Target, a fibronectin type-III domain-containing protein from Marinifilum: MKNHWTIISKYMLLILMVCNFSSCDNDDTKELEVEIILNKVSYLEFYDSERYQFSWDVESEEHHDFKYSLLLGTTGDNLEVKAKNLEQKYYDVKELEVGTTYYWQVEVIHRGITKKSHISVYKVYDVNDNSLR

Starting binder, a nanobody (VHH): QVQLQESGGGLVQPGGSLRLSCAASGSISSIDILGWYRQPPGKQREWVATIDKDGTTDYADSVKGRFAISRDNAKNTVYLQMNDLKPEDTAVYYCNALTPNDDSWGQGTQVTVSS

Here is the predicted structure of the unmutated complex.
């Protein structure tokens, strides 16, 4: 029996348990009264840099100082925090793998209460030639 | 530009099943990402499932284990098998093809799960 496979199985179980706990906690808490709108991911090329801009909007009856987290992953059931404590409604990711499909989501935070958006999908094509998009 | 047309929606009781079809006007064999999305009443469109050209699938947590996406490149058709349907699955379902040049969307098919 190979020890490497047993170790990998244990890590995968721990990762799944953490994700499940986070999902279960969201089911039991009150939600923020906001609507989160995910925008299309923008490929930006300016000067000597290339980046992918993830942006969103938030609709709320009252204007609050919200904080945001961007969650990003390569599978729809295992998104990880890419950026947190954001004050702006965007985040630029400098390196994404060409040919990879990304799943992303935004979490809005106010006074310790959070709400997650739906998940959106983005496929990275050829980042070296904007004319091929 | 690929044109997409959904069919197979309807009214079904909780616990029932439906199979959605999405016919494409052209070849889908070169399309990297095909997917299903849904828009529940009064809510934004949300992701349901994706299938890539290698046949790798992924699902939203709310449908995992109940829904199955598949593609038939020979028939230029994408399917969504929906089992154990629940009232919260009520939505307009949209087929999507993600290409390097643009996103192609169908016009949607209504699924209503009610007793």
């Amino acid at each position: 029996m190979k020890n490497h496979w047993t170790i990998i199985s244990k890590y995968m179980l721990l990762i799944l348990m953490v994700c499940n706990f986070s999902s279960c906690d969201n089911d039991d808490t009150k939600e923020l009264e906001v609507e989160i709108i995910l925008n299309k991911v923008s490929y930006l090329e300016f000067y000597d840099s290339e980046r992918y801009q993830f942006s969103w909007d938030v609709e709320s009856e009252e204007h609050h100082d919200f904080k945001y987290s961007l969650l990003l992953g390569t599978t729809g059931d295992n998104l990880e925090v890419k950026a947190k404590n954001l004050e702006q409604k965007y985040y630029d990711v400098k390196e994404l793998e060409v040919g990879t499909t990304y799943y992303w989501q935004v979490e809005v935070i106010h006074r310790g209460i959070t709400k997650k958006s739906h998940i959106s999908v983005y496929k990275v094509y050829d980042v070296n030639d904007n004319s091929l998009r | 530009q690929v044109q997409l047309q959904e069919s197979g929606g309807g009214l079904v009781q909780p616990g029932g099943s439906l199979r959605l079809s999405c016919a494409a006007s052209g070849s889908i064999s070169s399309i990297d990402i095909l997917g299903w999305y849904r828009q529940p009443p009064g809510k934004q469109r949300e992701w349901v499932a994706t299938i890539d050209k290698d046949g790798t699938t992924d699902y939203a947590d709310s449908v995992k284990g109940r829904f199955a996406i598949s593609r038939d490149n020979a028939k230029n058709t994408v399917y969504l098998q929906m089992n154990d349907l629940k009232p919260e699955d009520t939505a307009v379902y949209y087929c999507n093809a993600l290409t390097p040049n643009d996103d192609s969307w169908g016009q949607g098919t209504q699924v209503t799960v009610s007793s």

The site covered target strand residues, including T101, Y103 and V121 to K123, and loops bearing T75 to D77 and Y125. Numbering is sequential along each chain, with no antibody scheme, and all mutations were in the binder. Structures and outcomes alike were model predictions, which experiments might not bear out.

At the start, binder D32 (CDR1) formed a salt bridge with target K123, and binder I33 lay against target T101 and K123. In CDR2, T50 hydrogen-bonded to target Y103, and D58 to the target G76 backbone. The CDR3 residues L98 and P100 met target Y125. From the framework, W47 rested on target G76, Y103, I119 and V121, and K64 paired with target D77. Each round was compared with the incumbent, the best design up to that point.

In round 1, P100R/D103H was predicted to make the binder hold the target more strongly. Proline at CDR3 position 100 had only leaned on target Y125, whereas arginine hydrogen-bonded to it and also reached target L132. Binder D103 had grazed target K40, and histidine instead bonded to the target V121 backbone. The pose shifted, costing binder D32 its salt bridge but bringing binder I33 onto target V121 and binder L98 onto target Y122. The wider CDR3 contact probably helped, though neither mutation was isolated. This variant became the incumbent.

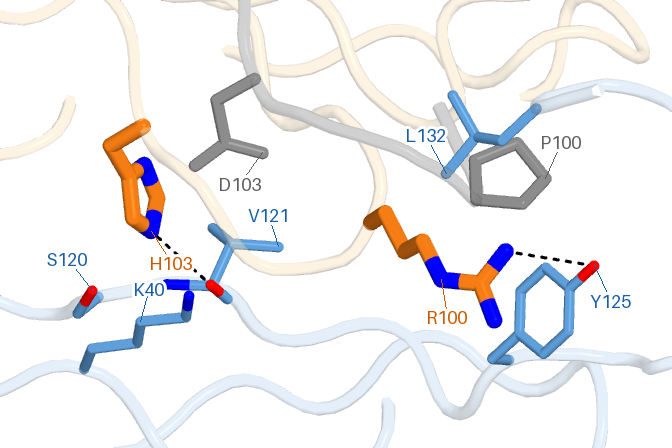
P100R/D103H near target K40, V121, Y125 and L132, with old side chains gray, new ones orange and target residues blue. Only one of the repeated predictions is pictured each time, with dashes for its possible hydrogen bonds; the text counts only contacts that most of the models share.

In round 2, D58A/R100V/H103D was a large loss for predicted binding. The variant could not be placed reliably on the target. Alanine removed the side chain that had touched target T75 and Y103, valine shortened the reach toward target Y125 and L132, and aspartate undid the new histidine. Any of these could have been responsible.

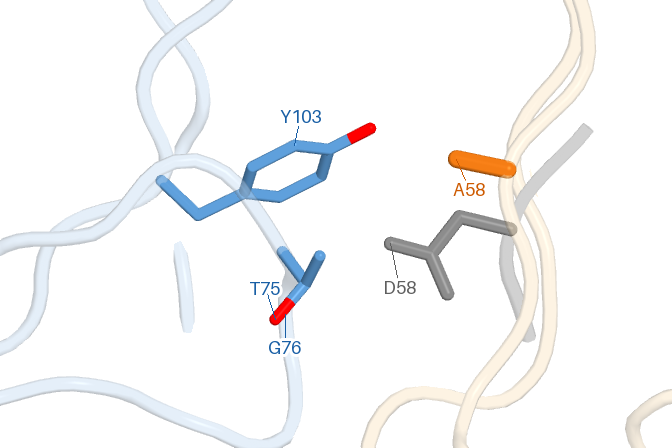
D58A beside target T75, G76 and Y103.

Round 3 assessed D32G/I33L/T50Y, which was modelled to bind far less strongly than the incumbent. No trustworthy complex emerged. Glycine left no side chain to meet target K123, and leucine changed the branching against target T101 and V121. Tyrosine may have been too bulky where the small threonine had bonded to target Y103.

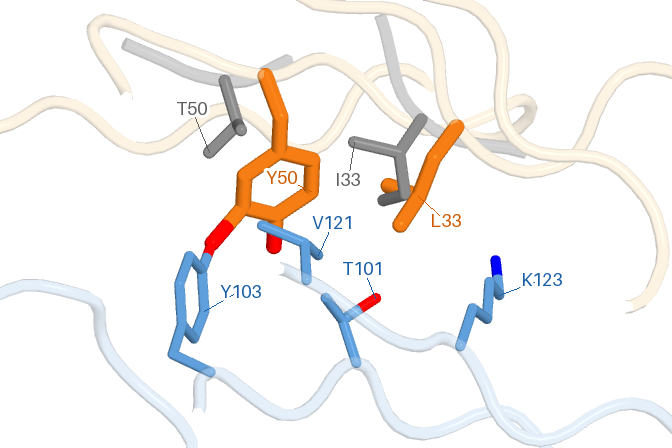
I33L/T50Y with target T101, Y103, V121 and K123.

The call for I33G/K53R/L98W in round 4 was that predicted binding was sharply down. Its docking was uncertain, leaving only the old contacts to reason from. Glycine removed the hydrophobic side chain facing target T101 and V121, while tryptophan added bulk where leucine had met target V121 and Y122. Binder K53, in CDR2, had only skimmed target K123, and arginine kept its charge.

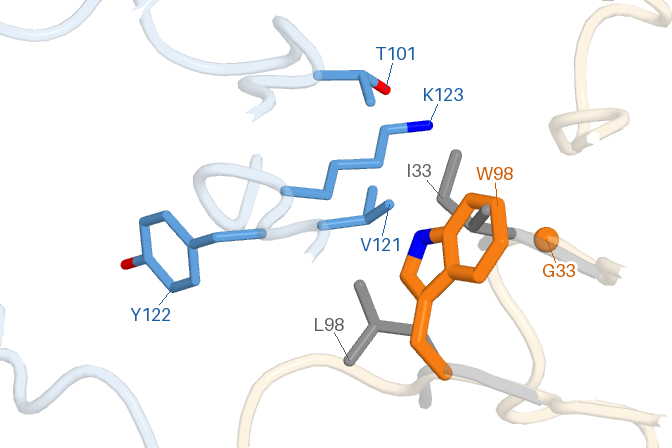
L98W/I33G laid onto the incumbent's pose, with target T101, V121, Y122 and K123.

In round 5, the D58S/T99E/R100F change seemed to help predicted binding. Serine kept the hydrogen bond to the target G76 backbone and the contact with target Y103, while shedding a negative charge near target D77. Phenylalanine lay against target Y125 and L132, a suitable surface for an aromatic ring, and a backbone hydrogen bond joined it to that tyrosine. Binder E99 just brushed target Y125, where threonine had had no steady partner.

The pose moved again, and the contacts that binder I33 and L98 had gained in round 1 lapsed. However, binder D32 recovered its salt bridge to target K123 and added a hydrogen bond to target Y125. Charge relief and better packing were both plausible contributors, and all three mutations were carried forward.

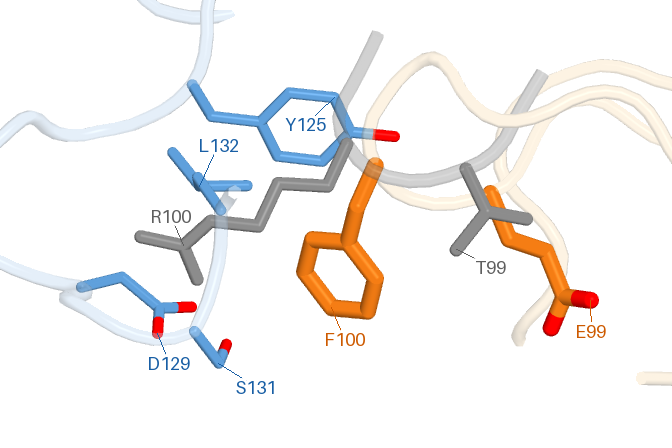
R100F/T99E near target Y125, D129, S131 and L132.

For round 6, the modelled complex suggested that I33T/Y59W/F100M greatly loosened binding. Methionine preserved the contacts of phenylalanine, and tryptophan at CDR2 position 59 stayed as marginal to target G76 and D77 as tyrosine had been. The clearest loss was at position 33, where isoleucine had sat against target T101 and K123, but the smaller, more polar threonine only grazed target T101 and V121. That pointed to lost packing without proving it.

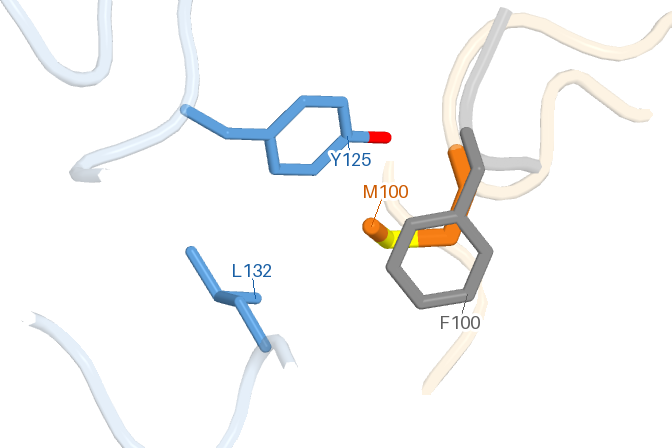
F100M beside target Y125 and L132, with the old binder laid onto the new pose.

With D54S/D102E in round 7, the binder was expected to bind more strongly. Neither aspartate nor serine at CDR2 position 54 had a steady target contact, and both acids at CDR3 position 102 formed a salt bridge with target K40. The longer glutamate might have reached the lysine more comfortably, but the contacts did not explain the gain. The variant took over as incumbent.

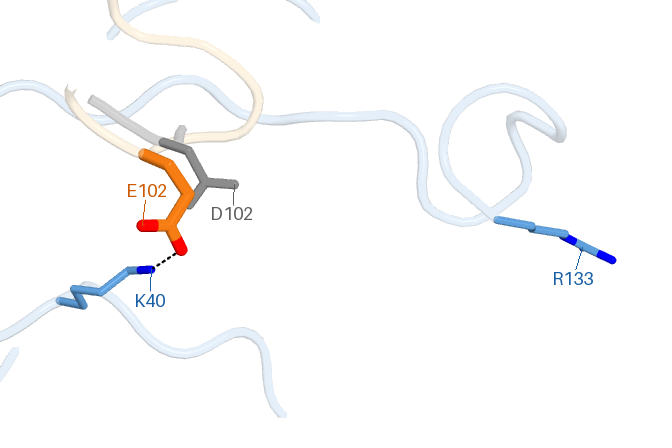
D102E with target K40 and R133.

In round 8, I33H/E99W/E102D amounted to a heavy loss for computed binding. Histidine kept the contacts of isoleucine and added a hydrogen bond to target T101. Tryptophan reached target L132, and aspartate still paired with target K40. Yet the pose shifted, and binder T50 and S58 both lost their hold on target Y103. The local gains may have come at the expense of CDR2's seating.

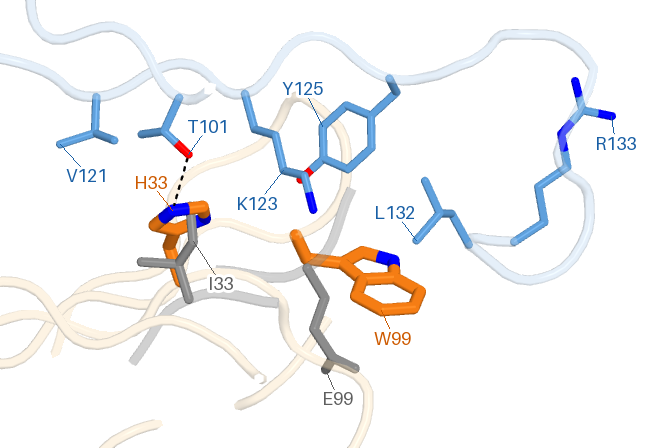
I33H/E99W among target T101, V121, K123, Y125 and L132.

The round 9 variant, D32W/Y59H/N101G, was predicted to bind much more weakly than the incumbent. It had no dependable binding mode. Tryptophan could not replace the ionic pairing of aspartate with target K123. Binder N101, in CDR3, had touched target Y122 and bonded to the target K123 backbone, so glycine probably weakened a second anchor. Position 59 had little direct contact to lose.

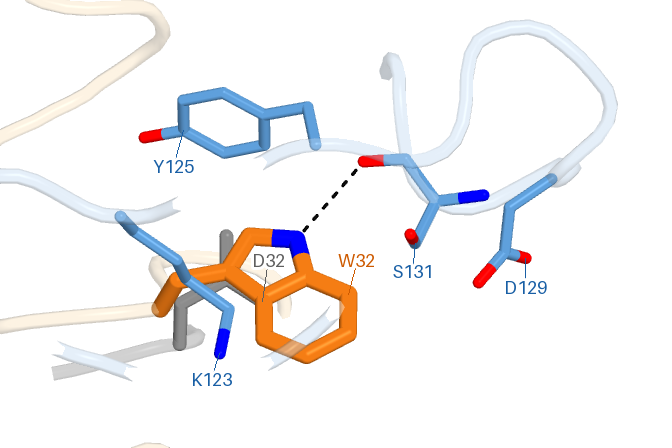
D32W near target K123, Y125, D129 and S131.

For S58F/E99I in round 10, the prediction was that binding was far down. Phenylalanine lay against target T75 and Y103 but lacked serine's hydrogen bond to the target G76 backbone. Isoleucine, like glutamate, hardly reached target Y125. Across the interface, binder D32 no longer nestled against target Y125, and binder I33 lost target K123. A ring at 58 may have disturbed the fit of a loop better served by a small polar partner.

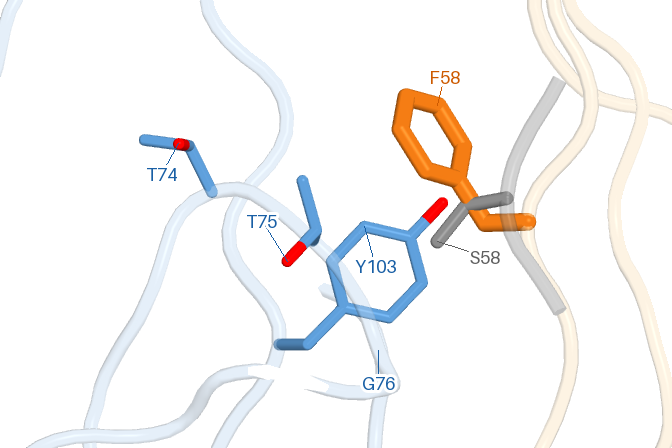
S58F beside target T74, T75, G76 and Y103.

In round 11, the I33S/N101E change appeared to hurt modelled binding badly. The complex was too uncertain to show new contacts. Serine offered little surface to target T101 and K123. Glutamate was longer than asparagine and lacked its side-chain hydrogen-bond donor, which could have mattered beside the target K123 backbone.

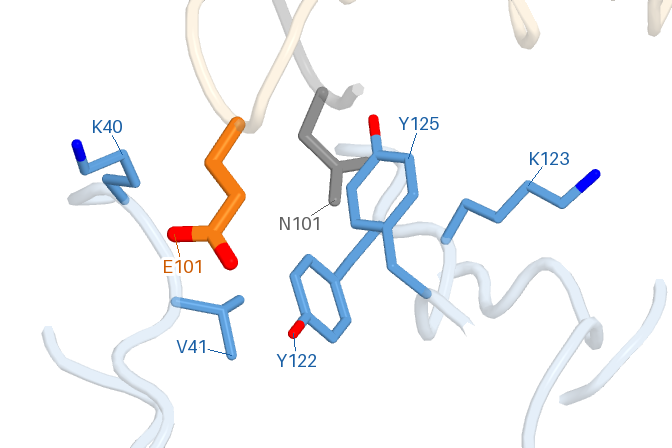
N101E with target K40, V41, Y122, K123 and Y125.

Modelling in round 12 suggested that T50L/Y59K loosened binding greatly relative to the incumbent. No convincing arrangement was found. Leucine had no hydroxyl for the hydrogen bond to target Y103, and lysine near target D77 evidently brought no rescue.

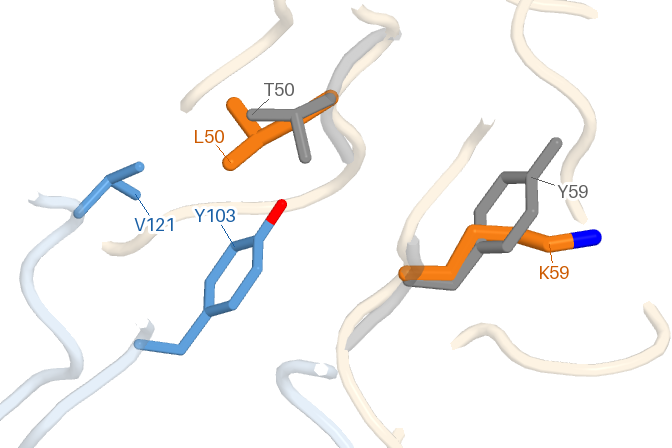
T50L/Y59K overlaid on the incumbent's pose, with target Y103 and V121.

Given T50I/Y59N in round 13, the binder was expected to bind far less strongly. Its position was likewise unresolved. Isoleucine kept the branching of threonine without its hydroxyl, again suggesting that the bond to target Y103 mattered. Both this round and the previous one also replaced binder Y59, however, which might have supported the binder's own structure.

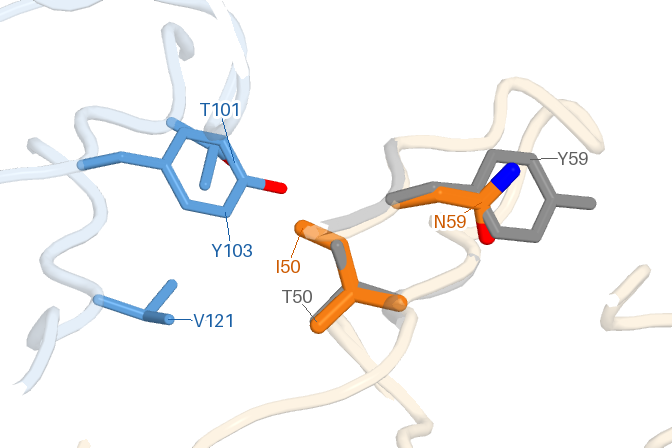
T50I/Y59N placed on the incumbent's pose, with target T101, Y103 and V121.

In round 14, S58A/F100G/E102T came out as a major loss for predicted binding. The model could not settle on a complex. The mutations removed the hydroxyl beside target G76, the ring against target Y125 and L132, and the charge facing target K40, so their separate costs were unknown.

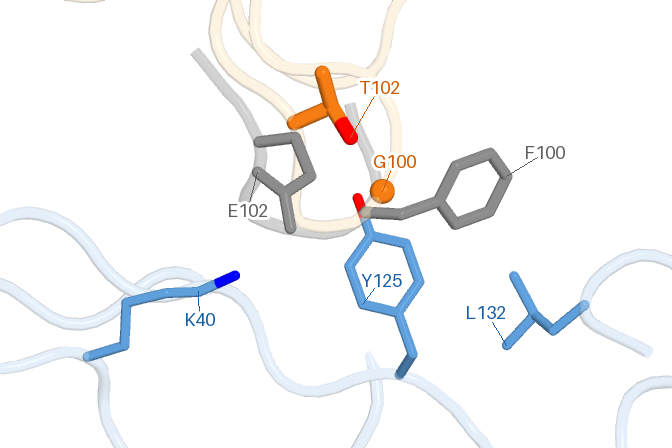
F100G/E102T superimposed on the incumbent's pose, with target K40, Y125 and L132.

Round 15 assessed L98W/E99Q/N101Q, whose computed binding was weaker than the incumbent's. Leucine had touched only target V121, while tryptophan spread over target V121, Y122, K123 and Y125. Glutamine at 101 kept target Y122 and reached target K40 and V41, but bonded to the backbone of V41 instead of K123. Position 99 remained peripheral. Binder I33 moved from target K123 to V121, and binder K53 came near the like-charged target K123. The broader contact apparently did not repay these disturbances around that lysine.

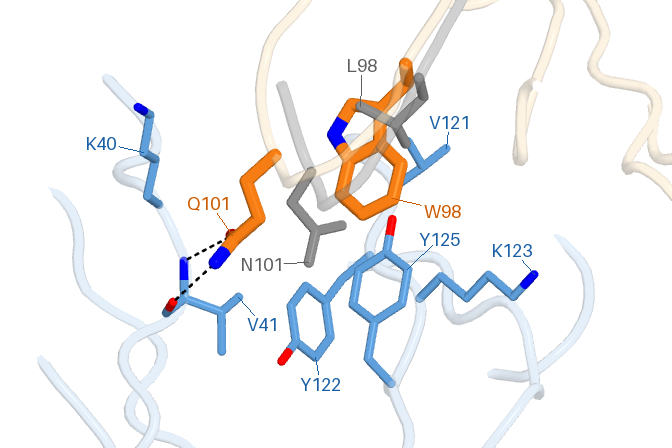
N101Q/L98W among target K40, V41, V121, Y122, K123 and Y125.

The verdict on D32P/Y59F/E99R in round 16 was that predicted binding was steeply down. No reliable docking resulted. Proline removed the carboxylate serving target K123 and Y125 and may have constrained CDR1. Arginine reversed a charge at the interface edge, and phenylalanine removed a hydroxyl from the peripheral position 59.

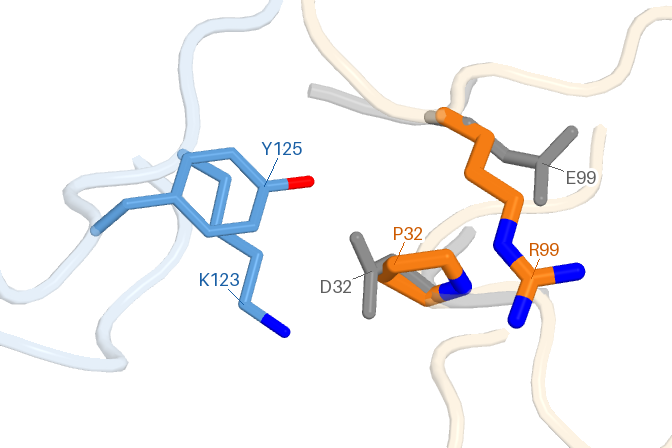
D32P/E99R laid onto the incumbent's pose, with target K123 and Y125.

In round 17, the D32S/Y59L/L98F change seemed to do severe harm to predicted binding. The binder's placement was again doubtful. Serine could still make hydrogen bonds but could not form the salt bridge to target K123. Phenylalanine added bulk by target V121, and leucine removed the ring at 59, so the lost charge was only one candidate cause.

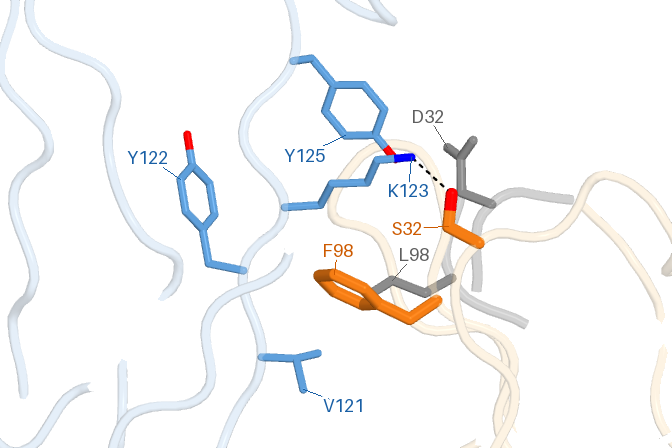
D32S/L98F near target V121, Y122, K123 and Y125.

The best design overall was the round 7 incumbent, carrying D54S/D58S/T99E/P100F/D102E/D103H relative to the start. It was predicted to bind far better than the starting nanobody, with moderate confidence in the modelled interface.

Its sequence: QVQLQESGGGLVQPGGSLRLSCAASGSISSIDILGWYRQPPGKQREWVATIDKSGTTSYADSVKGRFAISRDNAKNTVYLQMNDLKPEDTAVYYCNALEFNEHSWGQGTQVTVSS

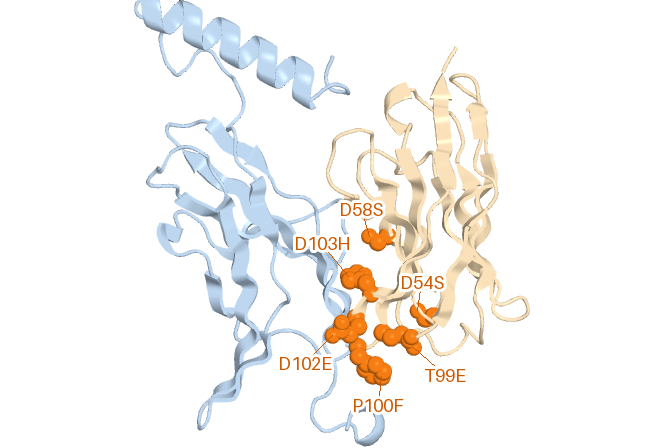
The whole final complex, with the target pale blue, the binder pale orange and side chains that differ from the start as orange spheres.

Because mutations always came in groups, the preferences at single positions remained inferences. Around target K123 and Y125, the predictions favored an acid at binder 32, isoleucine at 33 against target T101 and K123, and asparagine at 101 for the target K123 backbone. They also favored leucine at binder 98 on target V121, phenylalanine at 100 over target Y125 and L132, and glutamate at 102 facing target K40. Around target G76 and Y103, small hydroxyl side chains suited binder 50 and 58. The framework residues W47, on the target's hydrophobic patch, and K64, paired with target D77, were never varied.

The predictions argued against removing the charge at binder 32, putting nonpolar side chains at 50 or 58, enlarging 98, or replacing I33 or N101. Every variant that replaced binder Y59 also fared badly despite its slight contact, though always alongside other mutations. Added contacts did not help predicted binding when the existing hold on target Y103 or K123 was disturbed.